Nanobody mutations against a VapC family toxin

The target is a type II toxin-antitoxin system VapC family toxin from unclassified Theionarchaea.

Target sequence: MILIDSCVFVAYTNTKDQHHEKAVEILKDVNEGTYGRAFFSDYIFSEVLTVILLRVGFDKAKEFGSYLLSSEFELLRVDEKIFKRTWEIFCEVQNMSFTDCTNLALVEVFEIKKIATFDKGFLGKVEVVDSSCRDANRVVNDFEGLIS

Starting nanobody, numbered sequentially along the chain: QVQLQESGGGLVQAGGSLRLSCAASGGTSIIKAMAWFRQAPGKAREFAAGITSDGRTTDYEDSVKGRFTISRDNAKNTMYLQMNSLKPEDTAVYYCAANFPGGTFFWRDPGYIAYWGKGTQVTVSS

In silico complex, binder last:
Amino acid sequence: MILIDSCVFVAYTNTKDQHHEKAVEILKDVNEGTYGRAFFSDYIFSEVLTVILLRVGFDKAKEFGSYLLSSEFELLRVDEKIFKRTWEIFCEVQNMSFTDCTNLALVEVFEIKKIATFDKGFLGKVEVVDSSCRDANRVVNDFEGLIS
Amino acid sequence: QVQLQESGGGLVQAGGSLRLSCAASGGTSIIKAMAWFRQAPGKAREFAAGITSDGRTTDYEDSVKGRFTISRDNAKNTMYLQMNSLKPEDTAVYYCAANFPGGTFFWRDPGYIAYWGKGTQVTVSS
């Protein structure tokens, strides 16, 4: 199970983004079922659509929003329980946005083990996927070969 | 893994016709759009035509509009490109492309494309 952060979707929708190629490969792995069930939140949806609307326009925002809502990605809602837990996390970590803290609350409550993101603020709090699983697996296999 | 297999390329005289096919396999339910790109010698890979998986939306590059027709057989997971009134400038390697977003903004730029075929050569002689 994996939660997909807004920055991955934003990087995907802009071919000139420094993380665009990584975002394409992450979403390809996600769509192929490499991580099992994949999720996004209403907060993530709101941020992504707003960014696309402001940077590109309504037609691209509508097309990408329609894709997310018709995909096998599962929409998680930040309900009252998640919102209250998010506030607690926001006060504890002190250096993450409220939206980023919704991601931490969601992965905690729903027992999601991974987050796809380019934000280094998640390191040490949840397992981060920031590249293709093929690239990550190659590095691990090479390291294990050297040690054994 | 999604796999794309092109067929139907070859040599044809100017004014002639060809029909390209692209069969998709390997978990195709995640594919919401397919397209044809083409690459002439020494040029960048360029969009030629696109179609949504439901067949409701099609799009064409201006130089092929009215001559090329894209279509899809959902039962066979196969996309077709009917190419009529072929010109020597249509000579290129034609690539099948597939993508998980279904919108026209995500199929014209090769940077959005998740899956590529190996390509099929089309040569139009004068």

All structures and effects described here come from computational prediction rather than measurement.

The first step is I30S/T104N, and predicted binding is stronger. In the binder's CDR1, Ile30 only rests against target Asn31, whereas Ser30 keeps that contact and adds backbone hydrogen bonds to target Asn31 and Tyr67. Nearby, binder Gly27 also bonds to Asn31, and binder Lys32 meets Tyr67. In CDR3, Asn104 retains threonine's backbone bond to target Glu63 but loses its side-chain bond. A smaller residue may let CDR1 settle closer, though the two mutations cannot be credited separately. Both are carried forward.

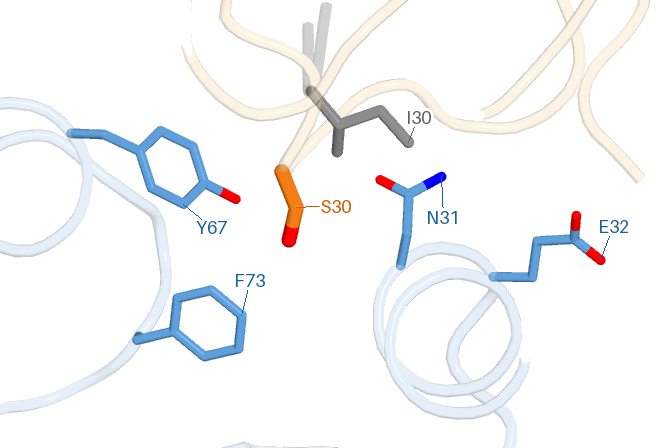
I30S near target Asn31, Glu32, Tyr67 and Phe73, with the old side chain gray, the new one orange and target residues blue. Dashes in these pictures mark polar contacts in a single prediction; the discussion ignores those that don't recur across predictions.

Next comes F106Y in CDR3, which the calculation strongly disfavors. Phe106 sits among target Tyr12, Thr13, Lys60, Glu63 and Phe64. Tyrosine keeps these neighbors and adds a hydrogen bond to the Lys60 backbone, but binder Ser30 loses both backbone bonds and binder Phe100 leaves target Tyr12. Accommodating the hydroxyl may shift the whole binder. Phe106 stays.

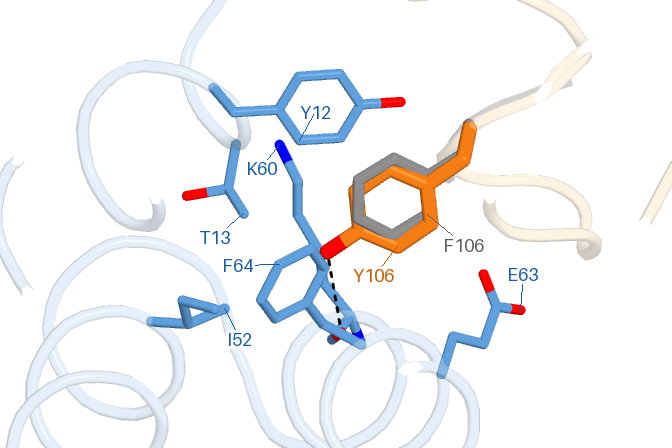
F106Y among target Tyr12, Thr13, Lys60, Glu63 and Phe64.

With Y112W, also in CDR3, predicted affinity decreases sharply. Tyr112 lies against target Tyr12, Thr13, Thr15 and His20, bonding to Tyr12 through its backbone and to Lys60 and the Thr13 backbone through its hydroxyl. Tryptophan is bulkier and lacks that hydroxyl, which plausibly matters, but the variant has no reliable pose to inspect. It is dropped.

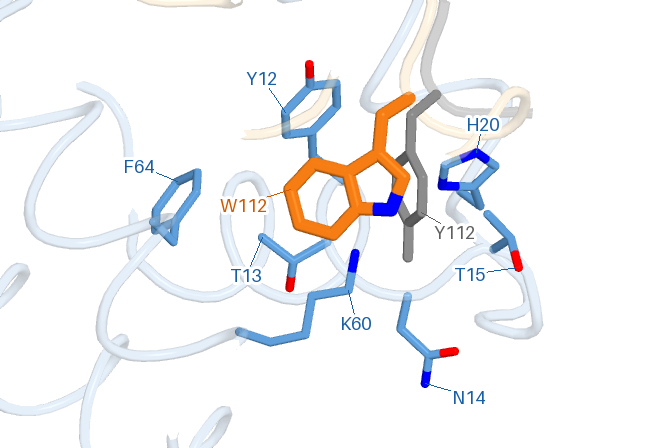
Y112W near target Tyr12, Thr13, Thr15, His20 and Lys60.

F106L ranks far lower than the best design so far. The variant cannot be placed on the target with confidence. Leucine is hydrophobic but lacks the flat ring that reaches target Tyr12 and Phe64. Together with the tyrosine result, this suggests a site closely matched to phenylalanine, which is retained.

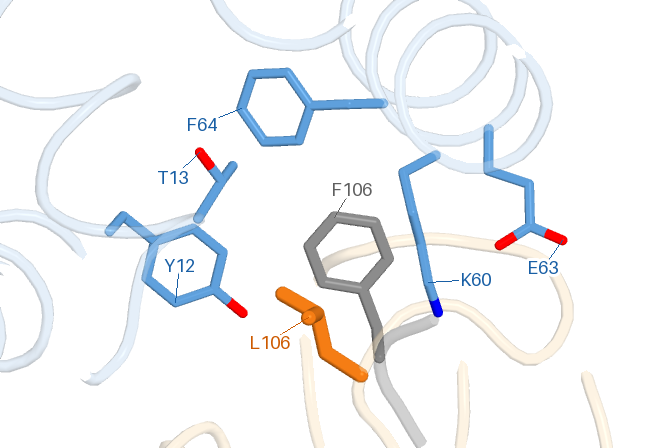
F106L beside target Tyr12, Thr13, Lys60, Glu63 and Phe64.

The CDR3 pair N104Y/F105D is predicted to destabilize the complex greatly. Tyr104 only grazes target Glu63, losing the backbone bond of Asn104. Phe105 lies across target Asp59, Lys60 and Glu63; aspartate keeps the backbone bond to Glu63 but puts a negative charge near both acidic residues. The backbone bonds from binder Gly27 and Ser30 also disappear. Repulsion is a likely contributor, though it is not tested alone, and neither mutation is kept.

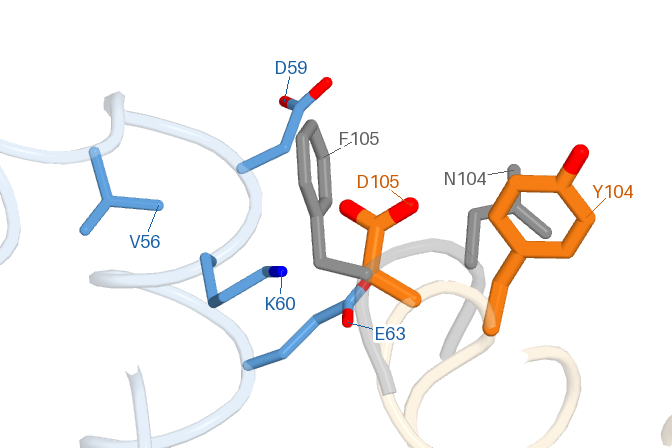
N104Y/F105D near target Val56, Asp59, Lys60 and Glu63.

For G102A/F106Y, predicted binding is weaker. Binder position 102 in CDR3 just brushes target Glu63 as either glycine or alanine. Tyr106 again bonds to the target Lys60 backbone, and again CDR1 loses backbone bonds, here from Gly27 and Ser30. The setback is smaller than with F106Y alone, for reasons the contacts do not reveal. The pair is set aside.

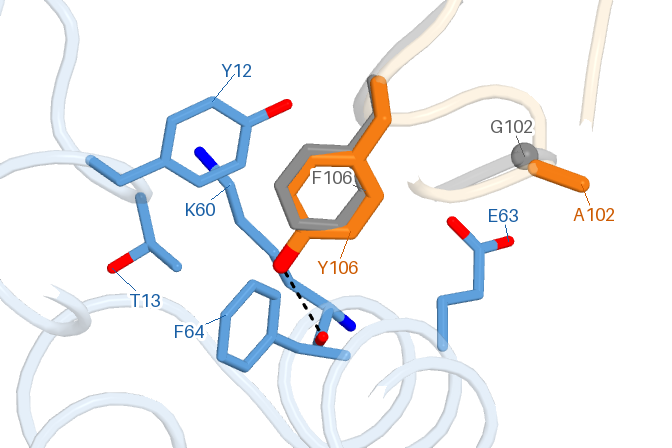
G102A/F106Y with target Tyr12, Thr13, Lys60, Glu63 and Phe64.

The following step, Y112P/Y115T, ranks much lower. No dependable pose emerges. Proline removes the ring and hydroxyl of binder Tyr112 and has no backbone NH to donate. Further along CDR3, Tyr115 rests on target Lys28 and Glu32 and hydrogen bonds to Asn31, Glu32 and the Lys28 backbone, a span probably too long for threonine. Either loss could be responsible, and both tyrosines remain.

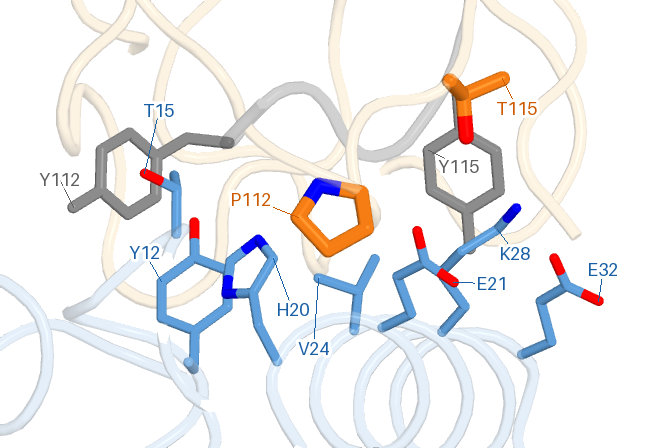
Y112P/Y115T laid onto the earlier design's pose, near target Tyr12, Thr15, His20, Lys28 and Glu32.

N99G, at the start of CDR3, is favored by the calculation. Asn99 hydrogen bonds to target Tyr12, while glycine makes no persistent contact with the target, so the local contacts do not explain the gain. Glycine's backbone freedom may help the loop seat its neighboring rings. The mutation joins I30S/T104N in the best design so far.

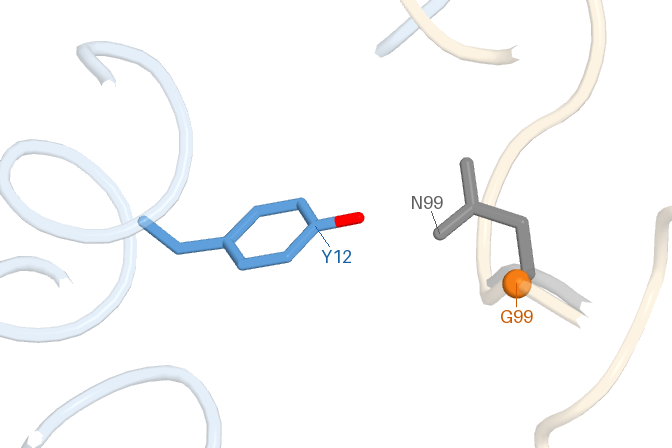
N99G next to target Tyr12.

On this background, F105W/F106R brings a large decrease in predicted affinity. Binder Phe105 now covers target Val56 as well as Asp59, Lys60 and Glu63, and Phe106 keeps its usual neighbors. The variant's placement is uncertain. Tryptophan adds bulk, and arginine would bring a positive charge next to target Lys60 and Phe64, so either may fit poorly. Both are discarded.

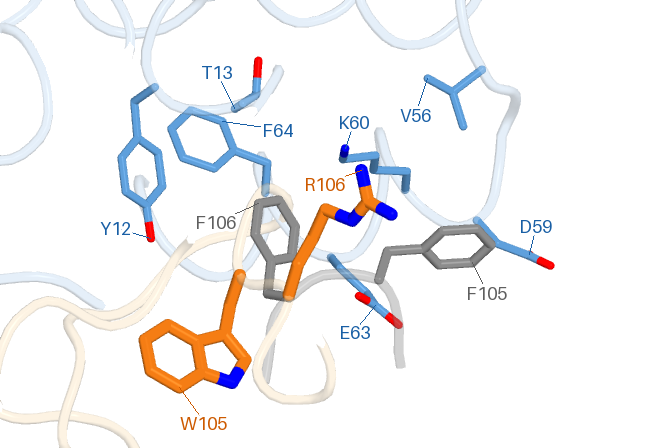
F105W/F106R laid onto the earlier design's pose, with target Tyr12, Val56, Asp59, Lys60, Glu63 and Phe64.

Changing the same positions to F105Y/F106V makes predicted binding much weaker. Neither new residue holds a lasting contact with the target. Binder Ser29, Ser30 and Asp109 form new hydrogen bonds to target Glu72, Asn31 and Thr15, respectively, while Ser29 loses its bonds to Asn31. These scattered additions apparently cannot replace the packing of two phenylalanines, and the design is left unchanged.

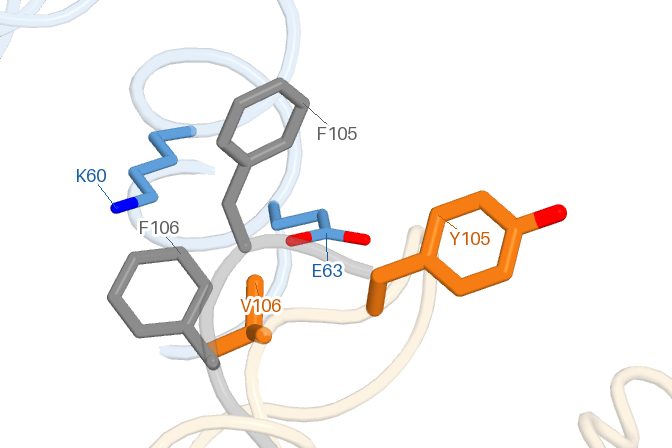
F105Y/F106V near target Lys60 and Glu63, with the old binder laid onto the new pose.

The calculation disfavors S30I/P101I. Restored Ile30 touches target Asn31 and Glu32 without serine's backbone bonds, and binder Gly27 and Ser29 lose their bonds to Asn31 too. In CDR3, Ile101 keeps proline's contacts with target Tyr12 and Tyr67 and adds Phe64, but gives up the ring that constrains the loop. The result fits a preference for a small residue at position 30 without isolating it. Ser30 and Pro101 stay.

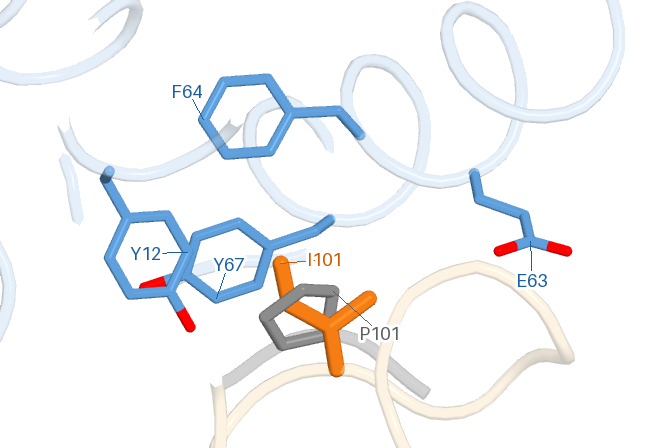
P101I beside target Tyr12, Glu63, Phe64 and Tyr67.

S29Y/G103K ranks lower. In CDR1, Tyr29 extends serine's packing on target Glu72 to Val30 and Asn31, and trades a hydrogen bond to the Asn31 backbone for one to the Glu72 backbone. In CDR3, Gly103 scarcely reaches target Glu63; Lys103 bonds to it through the backbone, with no salt bridge evident, and binder Asn104 gains a bond to it as well. However, binder Phe105 loses target Val56, Asp59 and its backbone bond to Glu63. That displacement may outweigh the additions, and the pair is not adopted.

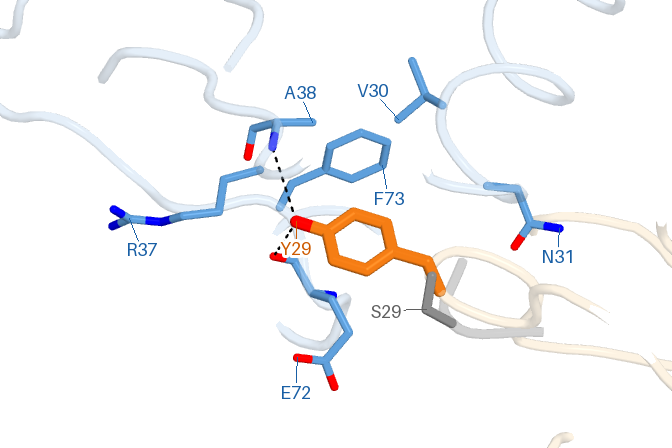
S29Y near target Val30, Asn31, Glu72 and Phe73.

F100D/F105D is predicted to destabilize the complex severely. Phe100 of CDR3 normally nestles among target Tyr12, Leu27, Lys28, Asn31 and Tyr67, and the variant yields no trustworthy pose. Aspartate would be costly to bury on that largely nonpolar patch, while Asp105 would again face target Asp59 and Glu63. Their separate shares are unknown, and both rings are kept.

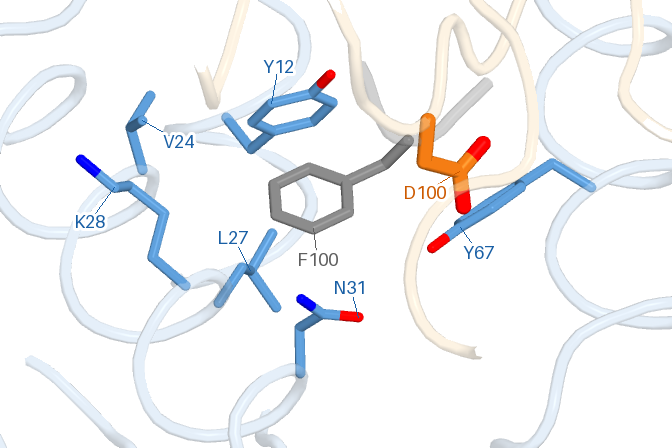
F100D laid onto the earlier design's pose, among target Tyr12, Leu27, Lys28, Asn31 and Tyr67.

Predicted affinity decreases with G111T in CDR3. Threonine preserves glycine's backbone bond to target His20 and adds packing on Thr15, so the contacts offer no explanation. A branched side chain may strain the loop just before binder Tyr112. Gly111 is retained.

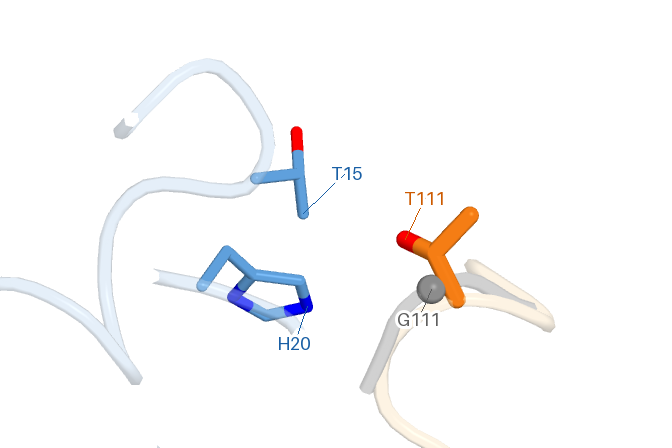
G111T beside target Thr15 and His20.

With G27N/F100W, predicted binding is weaker. In CDR1, Asn27 bonds to the target Glu32 backbone in place of glycine's bond to Asn31. Trp100 touches the same target residues as phenylalanine, and binder Pro101 gains target Phe64, but binder Ser29 loses its contacts with target Asn31 and Glu72. Either larger side chain could be nudging CDR1 out of position. Neither is carried forward.

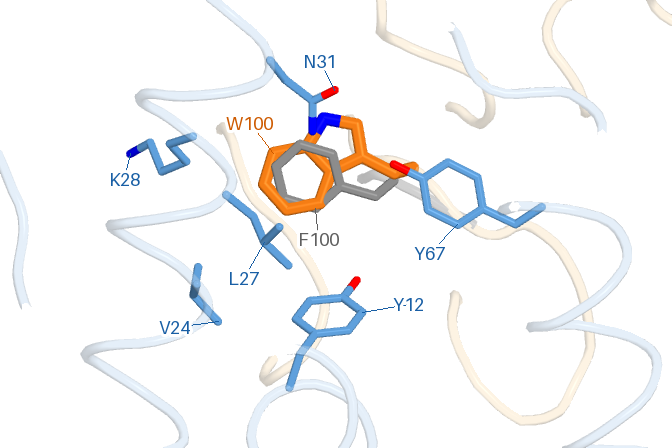
F100W among target Tyr12, Leu27, Lys28, Asn31 and Tyr67.

The best design overall carries I30S/N99G/T104N. It ranks far higher than the starting nanobody, and its interface is predicted with confidence.

Final sequence: QVQLQESGGGLVQAGGSLRLSCAASGGTSSIKAMAWFRQAPGKAREFAAGITSDGRTTDYEDSVKGRFTISRDNAKNTMYLQMNSLKPEDTAVYYCAAGFPGGNFFWRDPGYIAYWGKGTQVTVSS

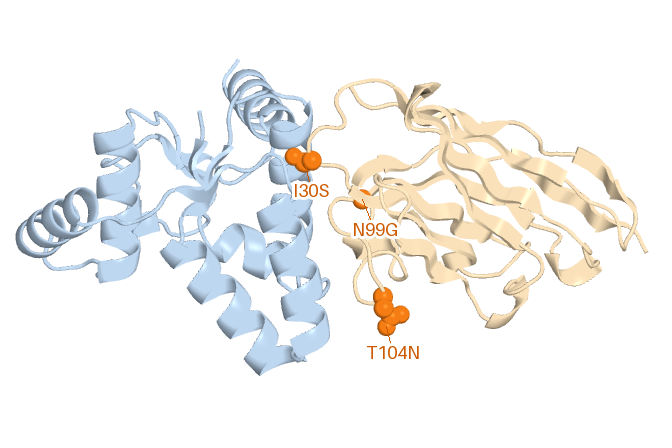
The final complex, with the target pale blue, the binder pale orange and side chains that differ from the start as orange spheres.

Against this target, the predictions favor a CDR3 that lays aromatic rings on a mostly helical surface. The clearest preferences, each tested by single mutations, are binder Phe106 against target Tyr12 and Phe64, and binder Tyr112 with its hydroxyl reaching target Thr13 and Lys60. Paired mutations also support keeping binder Phe100 and Pro101 by target Tyr12 and Tyr67, Phe105 across Val56 to Glu63, and Tyr115 at Lys28 and Glu32.

Around these anchors, the calculations prefer small binder residues: glycine at 99 and 111 and, less certainly, Gly27, Ser29 and Ser30, whose backbones bond to target Asn31. They disfavor replacing the rings, even with close relatives, placing acidic side chains near target Asp59 and Glu63, and adding bulk that gains a local contact while loosening CDR1 or binder Phe105.